# A nanobody against the acidic face of a DUF3145 protein

A valine stood out among the glutamates of this site, a hydrophobic foothold on an acidic helix of a bacterial DUF3145 domain-containing protein. The binder was a nanobody (VHH), and each step changed the best design so far, called the parent. All structures and effects came from computation, with nothing measured at the bench.

Target sequence: MASANNARAKLNQHFVSGWIEIFAAPKALLAHVEWSLERALDCKLQITWSAQPLTPGSFQTRLRFSAPSGRAGEIATALAGWNYLRFDVCEMGGRDSDGARYLGTPSLGLHHATVGKNGDVLISENQIGAILESCYKRGIDFEEEFAKALGVEWEAELAPYRQGQESMRWLHATG

Starting nanobody: EVQLVESGGGLVQAGGSLRLSCVASGIIVRFSLNAWYRQPPGNERDWVATIYLNAIKYADSVKGRFTVSRDNAKNTLYLQMNSLEPEDTATYYCWDDRNKIWGQGTLVTVSS

A model of the two together, with the target as the first chain:
Amino acid sequence: MASANNARAKLNQHFVSGWIEIFAAPKALLAHVEWSLERALDCKLQITWSAQPLTPGSFQTRLRFSAPSGRAGEIATALAGWNYLRFDVCEMGGRDSDGARYLGTPSLGLHHATVGKNGDVLISENQIGAILESCYKRGIDFEEEFAKALGVEWEAELAPYRQGQESMRWLHATG
Amino acid sequence: EVQLVESGGGLVQAGGSLRLSCVASGIIVRFSLNAWYRQPPGNERDWVATIYLNAIKYADSVKGRFTVSRDNAKNTLYLQMNSLEPEDTATYYCWDDRNKIWGQGTLVTVSS
Repeated sequence: MASANNARAKLNQHFVSGWIEIFAAPKALLAHVEWSLERALDCKLQITWSAQPLTPGSFQTRLRFSAPSGRAGEIATALAGWNYLRFDVCEMGGRDSDGARYLGTPSLGLHHATVGKNGDVLISENQIGAILESCYKRGIDFEEEFAKALGVEWEAELAPYRQGQESMRWLHATG
Repeated sequence: EVQLVESGGGLVQAGGSLRLSCVASGIIVRFSLNAWYRQPPGNERDWVATIYLNAIKYADSVKGRFTVSRDNAKNTLYLQMNSLEPEDTATYYCWDDRNKIWGQGTLVTVSS
């Protein structure tokens, strides 16, 4: 099956690289999560799960993928269907497209951001306009709403689960 | 040159208080995800608190007793520790996620 993926990439398919990080999944959900990822990526995956120290009885994994654009959104939507999951799913920007990053936590739900080729969050003119309108209507500080658009609260919730390890966002691709 | 330097550790009796400082140089802590961790003797390093812009989170074991804060003018992070218990005995480290750097640590010993 690995050769079939290479053949599609060779023809004219836009493949982007990305990552999937699941921080805490109950043991009962591991097989369901694996199946959802395999369906979204259209390939078999060998996923290694390890215990999550911050929440005993839950498991974590991180993996990279290469797939057609749009699969990060499919993955994030599937994962968001389970209210218990904590995850960080990203596809990087490509030659002619922006990337997408999805952060999910039980308390905050799903956050979506457009990212560039380097994984930096991009905030569009329309988003800035919507933030300004919201701030005026609710009397909320712009810096607080801007931080929300950057996903700051999601990052703050997810960071402890990395236990001081580097975020997938900042890891260099292996040579 | 990027570095984090913790200070303020020491010996304190149970029920007491300490304030730890983490002075950053070569980075601006205002825009970084920063955290306090602690390593009890003979154990793994444990998360204590996170501060990132307006987001602040605490481990359950320290909620209501510890407060993290930031002084942007001094480029310094603080950890105010109240109602200390012997189980809080550890070396406390600050962490900067953007630069992947730890401080050297400062030892806190809480005696009964």

Numbering ran sequentially along each chain, without an antibody scheme. At the start, the binder's CDR2 covered that valine, target Val152, while Arg30 in CDR1 formed a salt bridge with target Glu143. The binder's framework residues Trp47, Tyr37 and Trp102 lay against target Pro160, Gln163 and Gly164, respectively, and Tyr37 also hydrogen-bonded to the Gly164 backbone.

## The helix from Val152 to Pro160

The first step made Tyr52→Phe/Lys57→Arg in CDR2. Tyr52 had rested on target Val152 and Glu155, while Lys57 touched Ala156 and formed salt bridges with Glu153 and Glu157. The pair came out behind in the prediction. Phe52 kept the tyrosine's partners and binder Asn54 gained contact with target Glu144, but Arg57 lost the bridge to Glu153. Lysine may have fitted better between the glutamates, despite the equal charge.

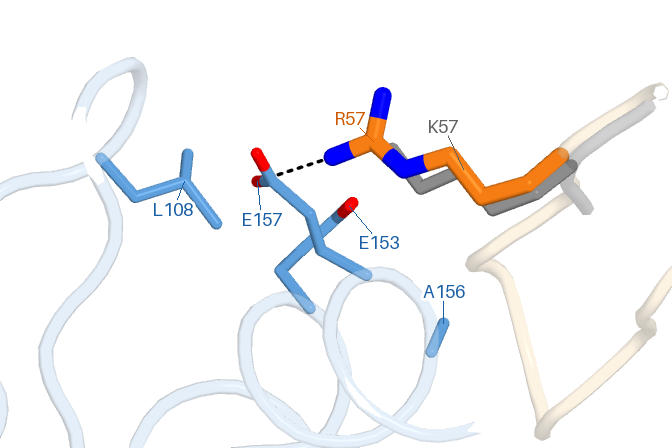
Lys57→Arg, with the old side chain in gray, the new one in orange, and target Leu108, Glu153, Ala156 and Glu157 in blue. These views use one predicted model apiece and draw its polar contacts as dashes; a bond that most other predictions lack is treated as absent in the text.

Ala55→Ile/Lys100→Asn changed a CDR2 alanine lying against target Glu153 and a CDR3 lysine lying along Glu166 and Trp170. It was computed to be unfavorable. Ile55 spread onto target Val152 and Ala156, whereas Asn100 kept only Glu166, and binder Arg98 took up contact with Trp170. The shorter residue at 100 or the branching at 55 could have outweighed the added packing.

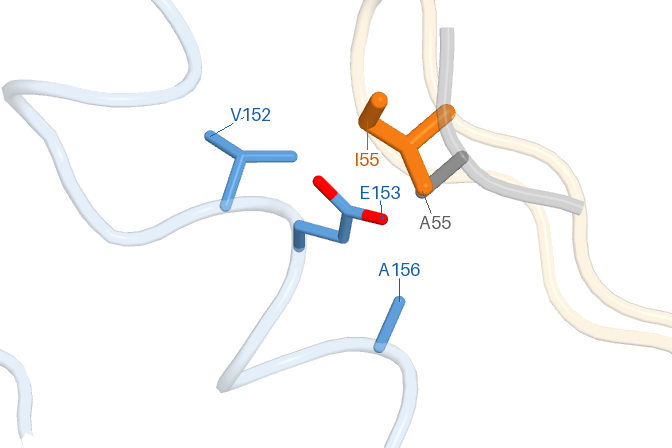
Ala55→Ile beside target Val152, Glu153 and Ala156.

Next came Leu33→Lys/Thr50→Tyr. Leu33 in CDR1 had covered target Glu155 and Ala159, and Thr50 in CDR2 sat against Ala156. The step was predicted to destabilize the complex severely, and no reliable binding mode emerged. Burying a charge at 33 or forcing a ring against the helix at 50 might have disrupted a close fit.

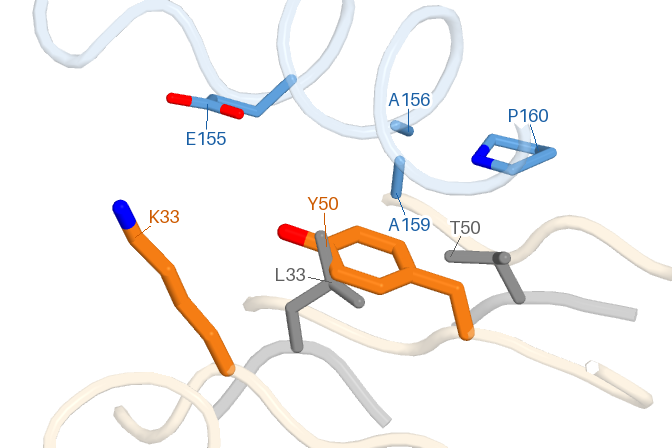
Leu33→Lys/Thr50→Tyr with target Glu155, Ala156, Ala159 and Pro160.

## CDR2 and the surrounding acidic residues

Asn54→Arg/Trp95→Ser replaced lightly engaged residues: Asn54 in CDR2 had grazed target Glu144, Ala147, Val152 and Glu153, and Trp95 in CDR3 just reached Gly164. The variant fell behind the parent in the prediction. The nanobody adopted a different pose, with Arg54 forming salt bridges to target Asp141 and Glu143 and Ser95 finding no lasting partner. Trp95 may have supported the binder's own shape more than its slight contact suggested.

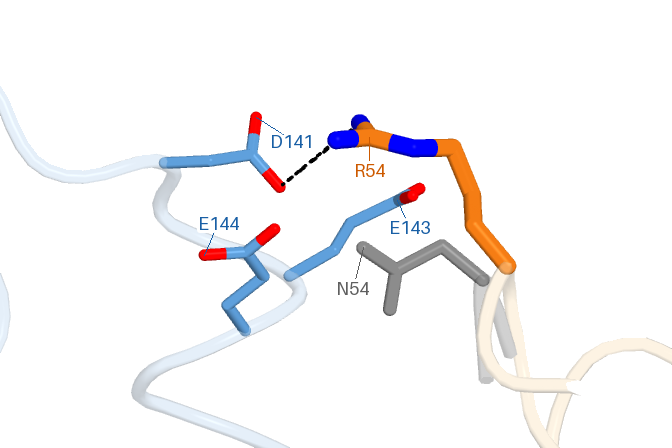
Asn54→Arg near target Asp141, Glu143 and Glu144, with the old binder laid onto the new pose.

Tyr52→Trp/Leu53→Tyr enlarged neighboring residues over target Val152, where Tyr52 had also met Glu155 and Leu53 had met Ala147. This was computed to be strongly unfavorable. The nanobody could not be placed with confidence, so crowding by the indole and a poorly accommodated hydroxyl at 53 remained only possibilities.

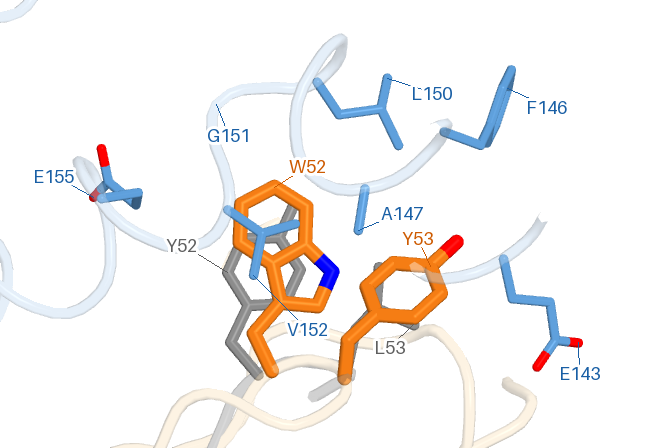
Tyr52→Trp/Leu53→Tyr among target Phe146, Ala147, Leu150, Val152 and Glu155.

In Lys57→Ala/Trp95→Ser, the old lysine had paired with target Glu153 and Glu157, and the tryptophan had brushed Gly164. Together the changes were predicted to weaken binding greatly, leaving no dependable pose. Loss of the salt bridges was a plausible cause, although its cost could not be separated from that of Ser95.

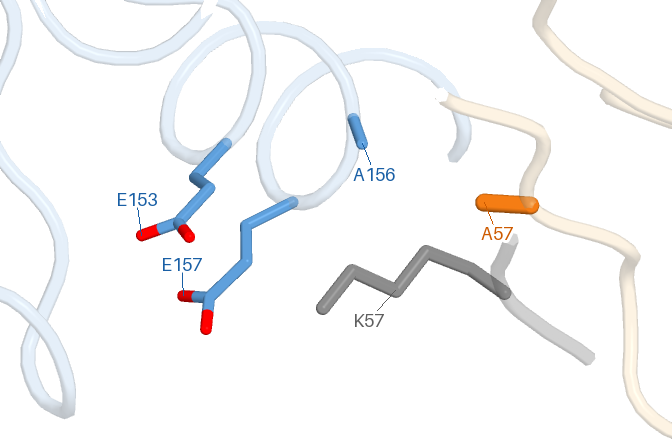
Lys57→Ala facing target Glu153, Ala156 and Glu157.

Leu33→Val/Ala55→Ser shortened the side chain on target Glu155 and Ala159 and added a hydroxyl to the one on Glu153. The prediction put it behind the parent. The pose shifted, with Val33 meeting target Val152 and Glu155 and Ser55 holding no steady contact. Binder Phe31 reached target Phe146, while Tyr37 left Gln163 and Gly164 for Arg162 and the Ala159 backbone. Leucine's reach may have helped keep the nanobody in register along the helix.

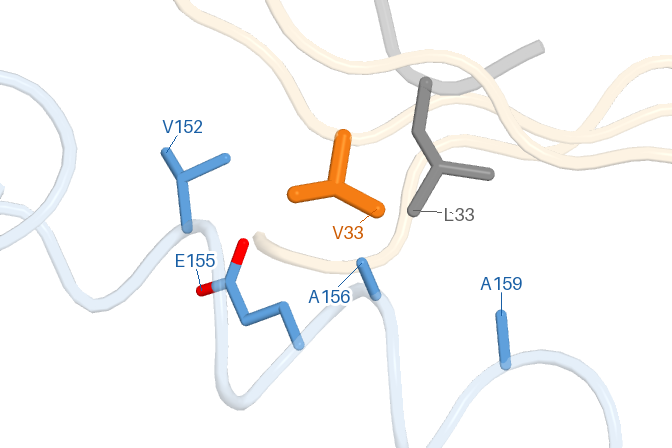
Leu33→Val against target Val152, Glu155, Ala156 and Ala159.

Asn54→His/Asp97→Thr involved the asparagine loosely placed near target Glu144 and a CDR3 aspartate that skimmed Gln165 and Trp170. The step was predicted to destabilize the complex. His54 hydrogen-bonded to target Glu143 and Thr97 met Glu155, but the binder slid, and its Tyr37 again traded the Gly164 backbone for that of Ala159. The new contacts apparently did not repay the loss of the original arrangement.

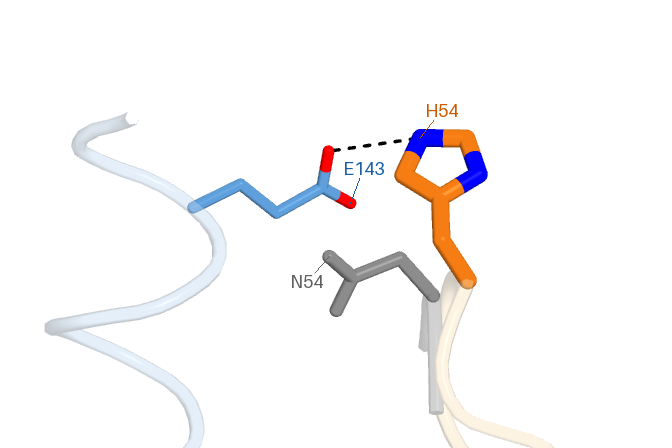
Asn54→His beside target Glu143, with the old binder superimposed on the new pose.

## The patch around Ala147 and Val152

Leu53→Phe/Ala55→Asp altered the leucine on target Ala147 and Val152 and the alanine on Glu153. It came out far behind in the prediction, with no trustworthy pose to inspect. Asp55 would have brought a carboxylate next to target Glu153, making charge repulsion a reasonable suspect.

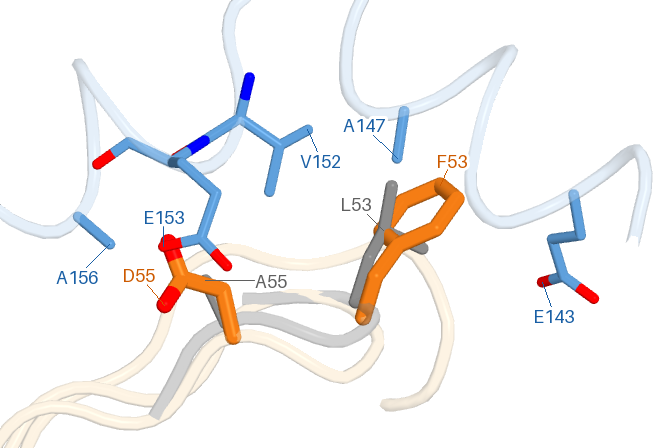
Leu53→Phe/Ala55→Asp laid onto the earlier design's pose, with target Glu143, Ala147, Val152, Glu153 and Ala156.

Leu53→His/Asp97→Asn revisited the same leucine, along with the aspartate at the fringe of target Gln165 and Trp170. The computed effect was highly unfavorable. His53 left target Ala147 and Val152 for Glu143, and in the shifted pose binder Leu33 lost Ala159 and Tyr37 lost its bond to Gly164. A polar imidazole was probably a poor match for the hydrophobic patch, though Asn97, now against target Glu155, may have contributed.

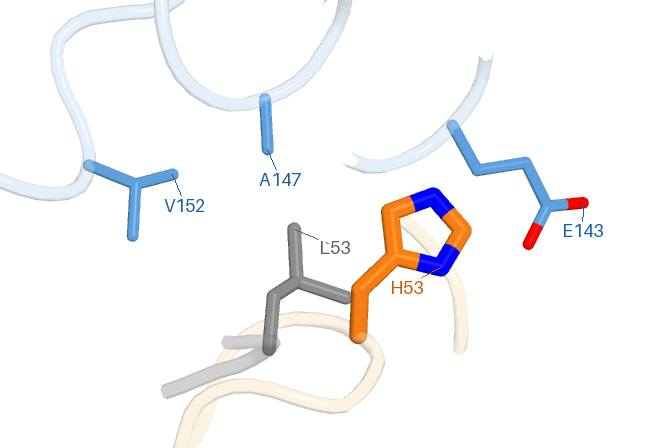
Leu53→His with target Glu143, Ala147 and Val152.

Leu53→Phe/Lys100→Arg combined a change over target Ala147 and Val152 with one along Glu166 and Trp170. It was predicted to strengthen binding and became the parent. Phe53 rested on target Leu150 and Val152, while Arg100 touched Leu171 and formed a salt bridge with Glu166. Either the nonpolar ring on aliphatic side chains or the new charge pair could have helped. The result also pointed to Asp55 as the likelier liability in the earlier Phe53 variant.

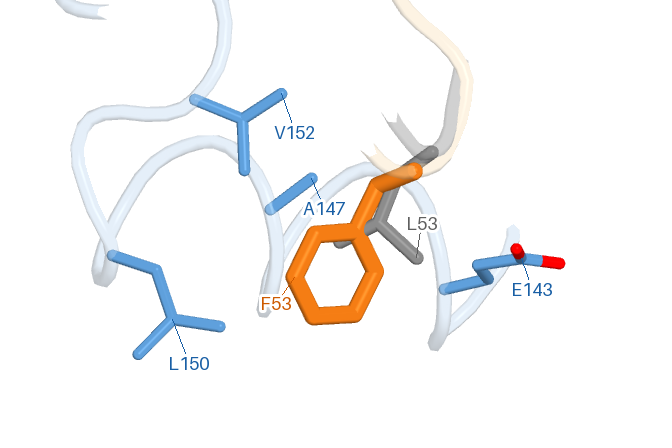
Leu53→Phe among target Glu143, Ala147, Leu150 and Val152.

Phe53→Met/Arg98→Gly replaced the ring on target Leu150 and Val152 and a CDR3 arginine that, in this parent, paired with Asp120. The prediction was essentially unchanged, and the parent was kept. Met53 lay on target Glu143, Ala147 and Val152, Gly98 only grazed Trp170, and binder Thr50 settled onto Ala156. A flexible hydrophobe seemed acceptable at 53 and the Asp120 bridge dispensable, unless opposing effects had cancelled.

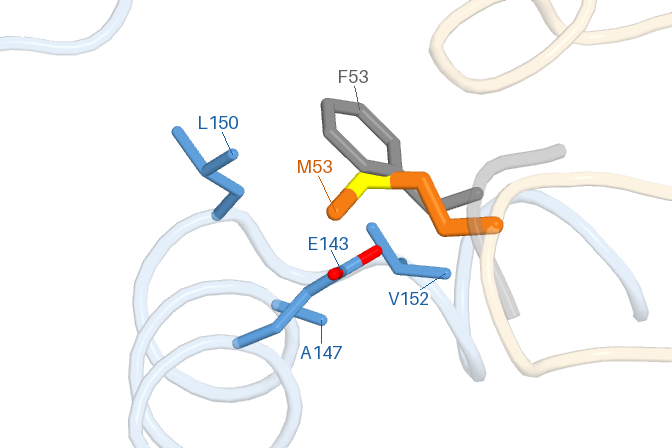
Phe53→Met beside target Glu143, Ala147, Leu150 and Val152.

Tyr52→Leu/Ala55→Leu exchanged the ring over target Val152 and Glu155 and an alanine now only in glancing contact with Val152, Glu153 and Ala156. A large destabilization of the complex was predicted. Leu52 kept only Val152, Leu55 pressed on Val152 and Glu153, and the pose moved. Binder Asn54 gained a hydrogen bond to target Asp141, but Leu33 lost Glu155 and Ala159, and Tyr37 lost Gln163. Less coverage at 52 and more bulk at 55 may have tilted the nanobody.

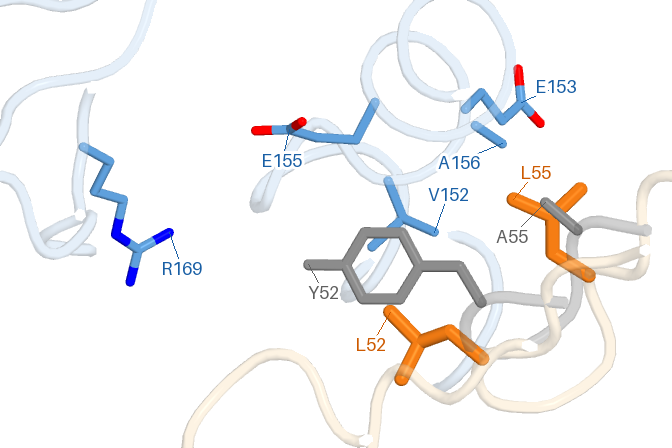
Tyr52→Leu/Ala55→Leu with target Val152, Glu153, Glu155, Ala156 and Arg169.

Ala55→Trp/Arg98→Phe put aromatic rings in place of that alanine near target Glu153 and the arginine paired with Asp120. The variant finished far behind in the prediction and had no well-defined pose. Since Arg98 had been removed before without evident cost, an indole crowding the helix was the more likely cause, although Phe98 was not tested alone.

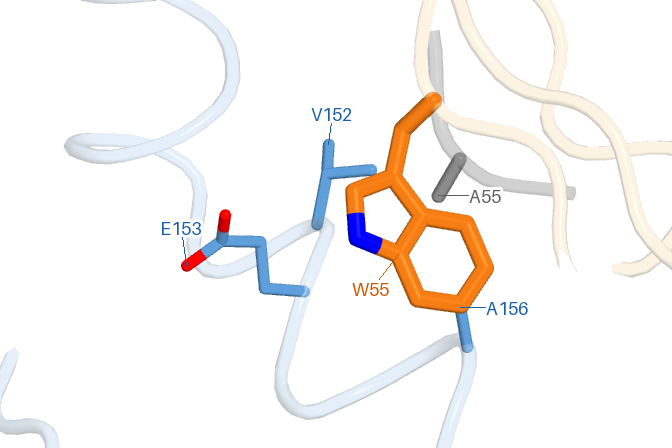
Ala55→Trp facing target Val152, Glu153 and Ala156.

## The Gly164 loop and the CDR2 contacts

Ile56→Leu/Arg100→Lys changed a CDR2 residue with no persistent target contact and the arginine on target Glu166 and Leu171. The computed effect was about neutral, so the parent stayed. Leu56 remained unengaged, Lys100 touched Glu166 without a salt bridge, and binder Lys57 gained packing against target Glu157. The Glu166 bridge thus appeared to matter little, suggesting that Phe53 had supplied much of the earlier gain.

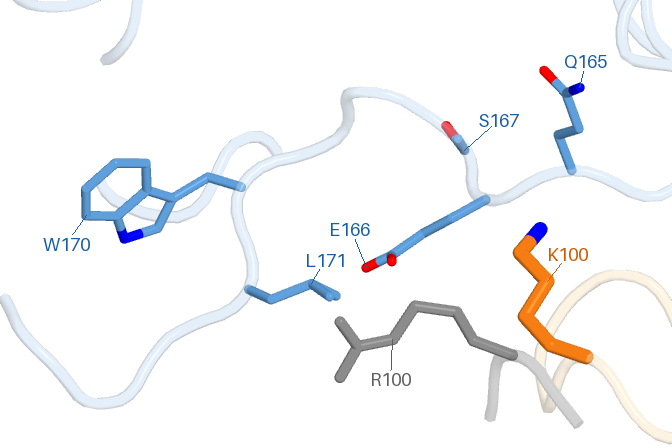
Arg100→Lys near target Gln165, Glu166, Ser167, Trp170 and Leu171.

Before Thr50→Leu/Tyr52→Asn, the threonine had lightly touched target Ala156 and Pro160, and the tyrosine had covered Val152 and Glu155. The step was predicted to weaken binding sharply. Leu50 packed against Ala156 and Pro160, while Asn52 touched Val152 and hydrogen-bonded to its backbone but lost Glu155. Farther off, binder Trp95 and Trp102 left target Gly164, Trp102 moved to Glu166, and binder Arg100 approached the like-charged target Arg162. Losing the ring or enlarging position 50 may have disturbed the fit across the interface.

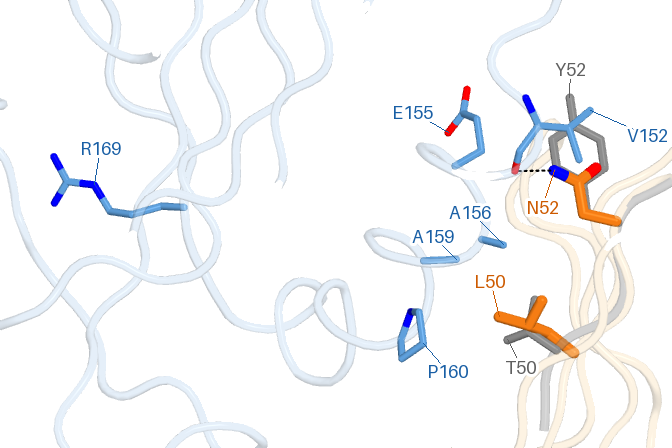
Thr50→Leu/Tyr52→Asn with target Val152, Glu155, Ala156, Ala159 and Pro160.

Asn54→Arg/Arg100→His changed an asparagine that just reached target Glu144 and the arginine engaged with Glu166 and Leu171. It came out ahead in the prediction and was carried forward. Arg54 formed salt bridges with target Asp141 and Glu144, while His100 lay against Gln165 and Glu166 and hydrogen-bonded to the Gly164 backbone. Both charge complementarity and a closer fit to the loop were plausible contributors. Arg54 had fared differently alongside Ser95, which suggested that losing Trp95 had caused that setback.

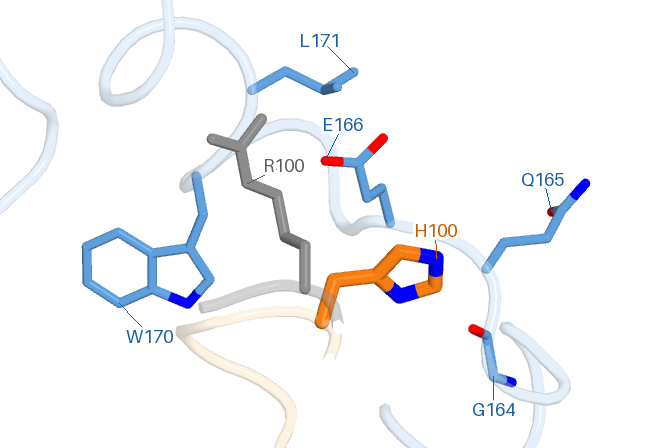
Arg100→His beside target Gly164, Gln165, Glu166, Trp170 and Leu171.

## The whole interface

The best design carried Leu53→Phe/Asn54→Arg/Lys100→His. It came out far ahead of the starting nanobody in the prediction, with a confidently modelled interface.

Final nanobody: EVQLVESGGGLVQAGGSLRLSCVASGIIVRFSLNAWYRQPPGNERDWVATIYFRAIKYADSVKGRFTVSRDNAKNTLYLQMNSLEPEDTATYYCWDDRNHIWGQGTLVTVSS

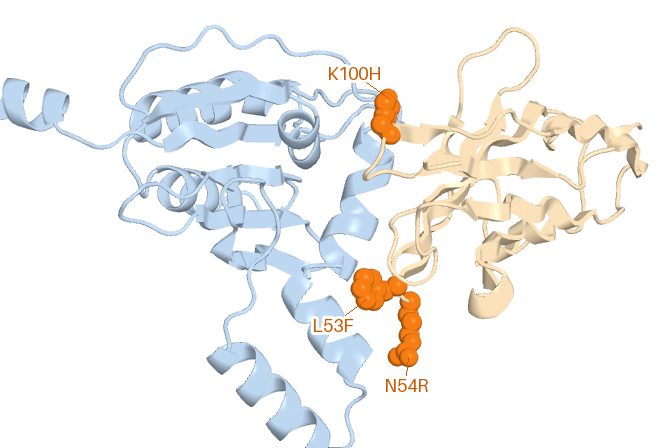
The final complex, with the target in pale blue, the binder in pale orange and the side chains that differ from the start as orange spheres.

The predictions favored a hydrophobic center on target Val152, with an aromatic ring of tyrosine's size at binder position 52 and phenylalanine, or possibly methionine, at 53. Around it they favored positive binder residues facing target carboxylates: Arg30 at Glu143, Arg54 at Asp141 and Glu144, and Lys57 at Glu153. Toward the loop, the preferred pose kept binder Leu33 on target Glu155 and Ala159, Trp47 on Pro160, and Tyr37, Trp95 and Trp102 around Gly164. Binder position 100 accepted lysine, arginine or histidine, the last bonding to the loop's backbone.

The predictions disfavored variants with bulk at binder positions 50 or 55, an acid at 55, a polar group at 53, or the loss of Leu33, Lys57, Trp95 or the ring at 52. Because changes came in pairs, these assignments remained inferences. New contacts that came with a displaced nanobody were consistently computed to be unfavorable, so the favored route was to keep small residues against the helix and add complementary side chains within the existing pose.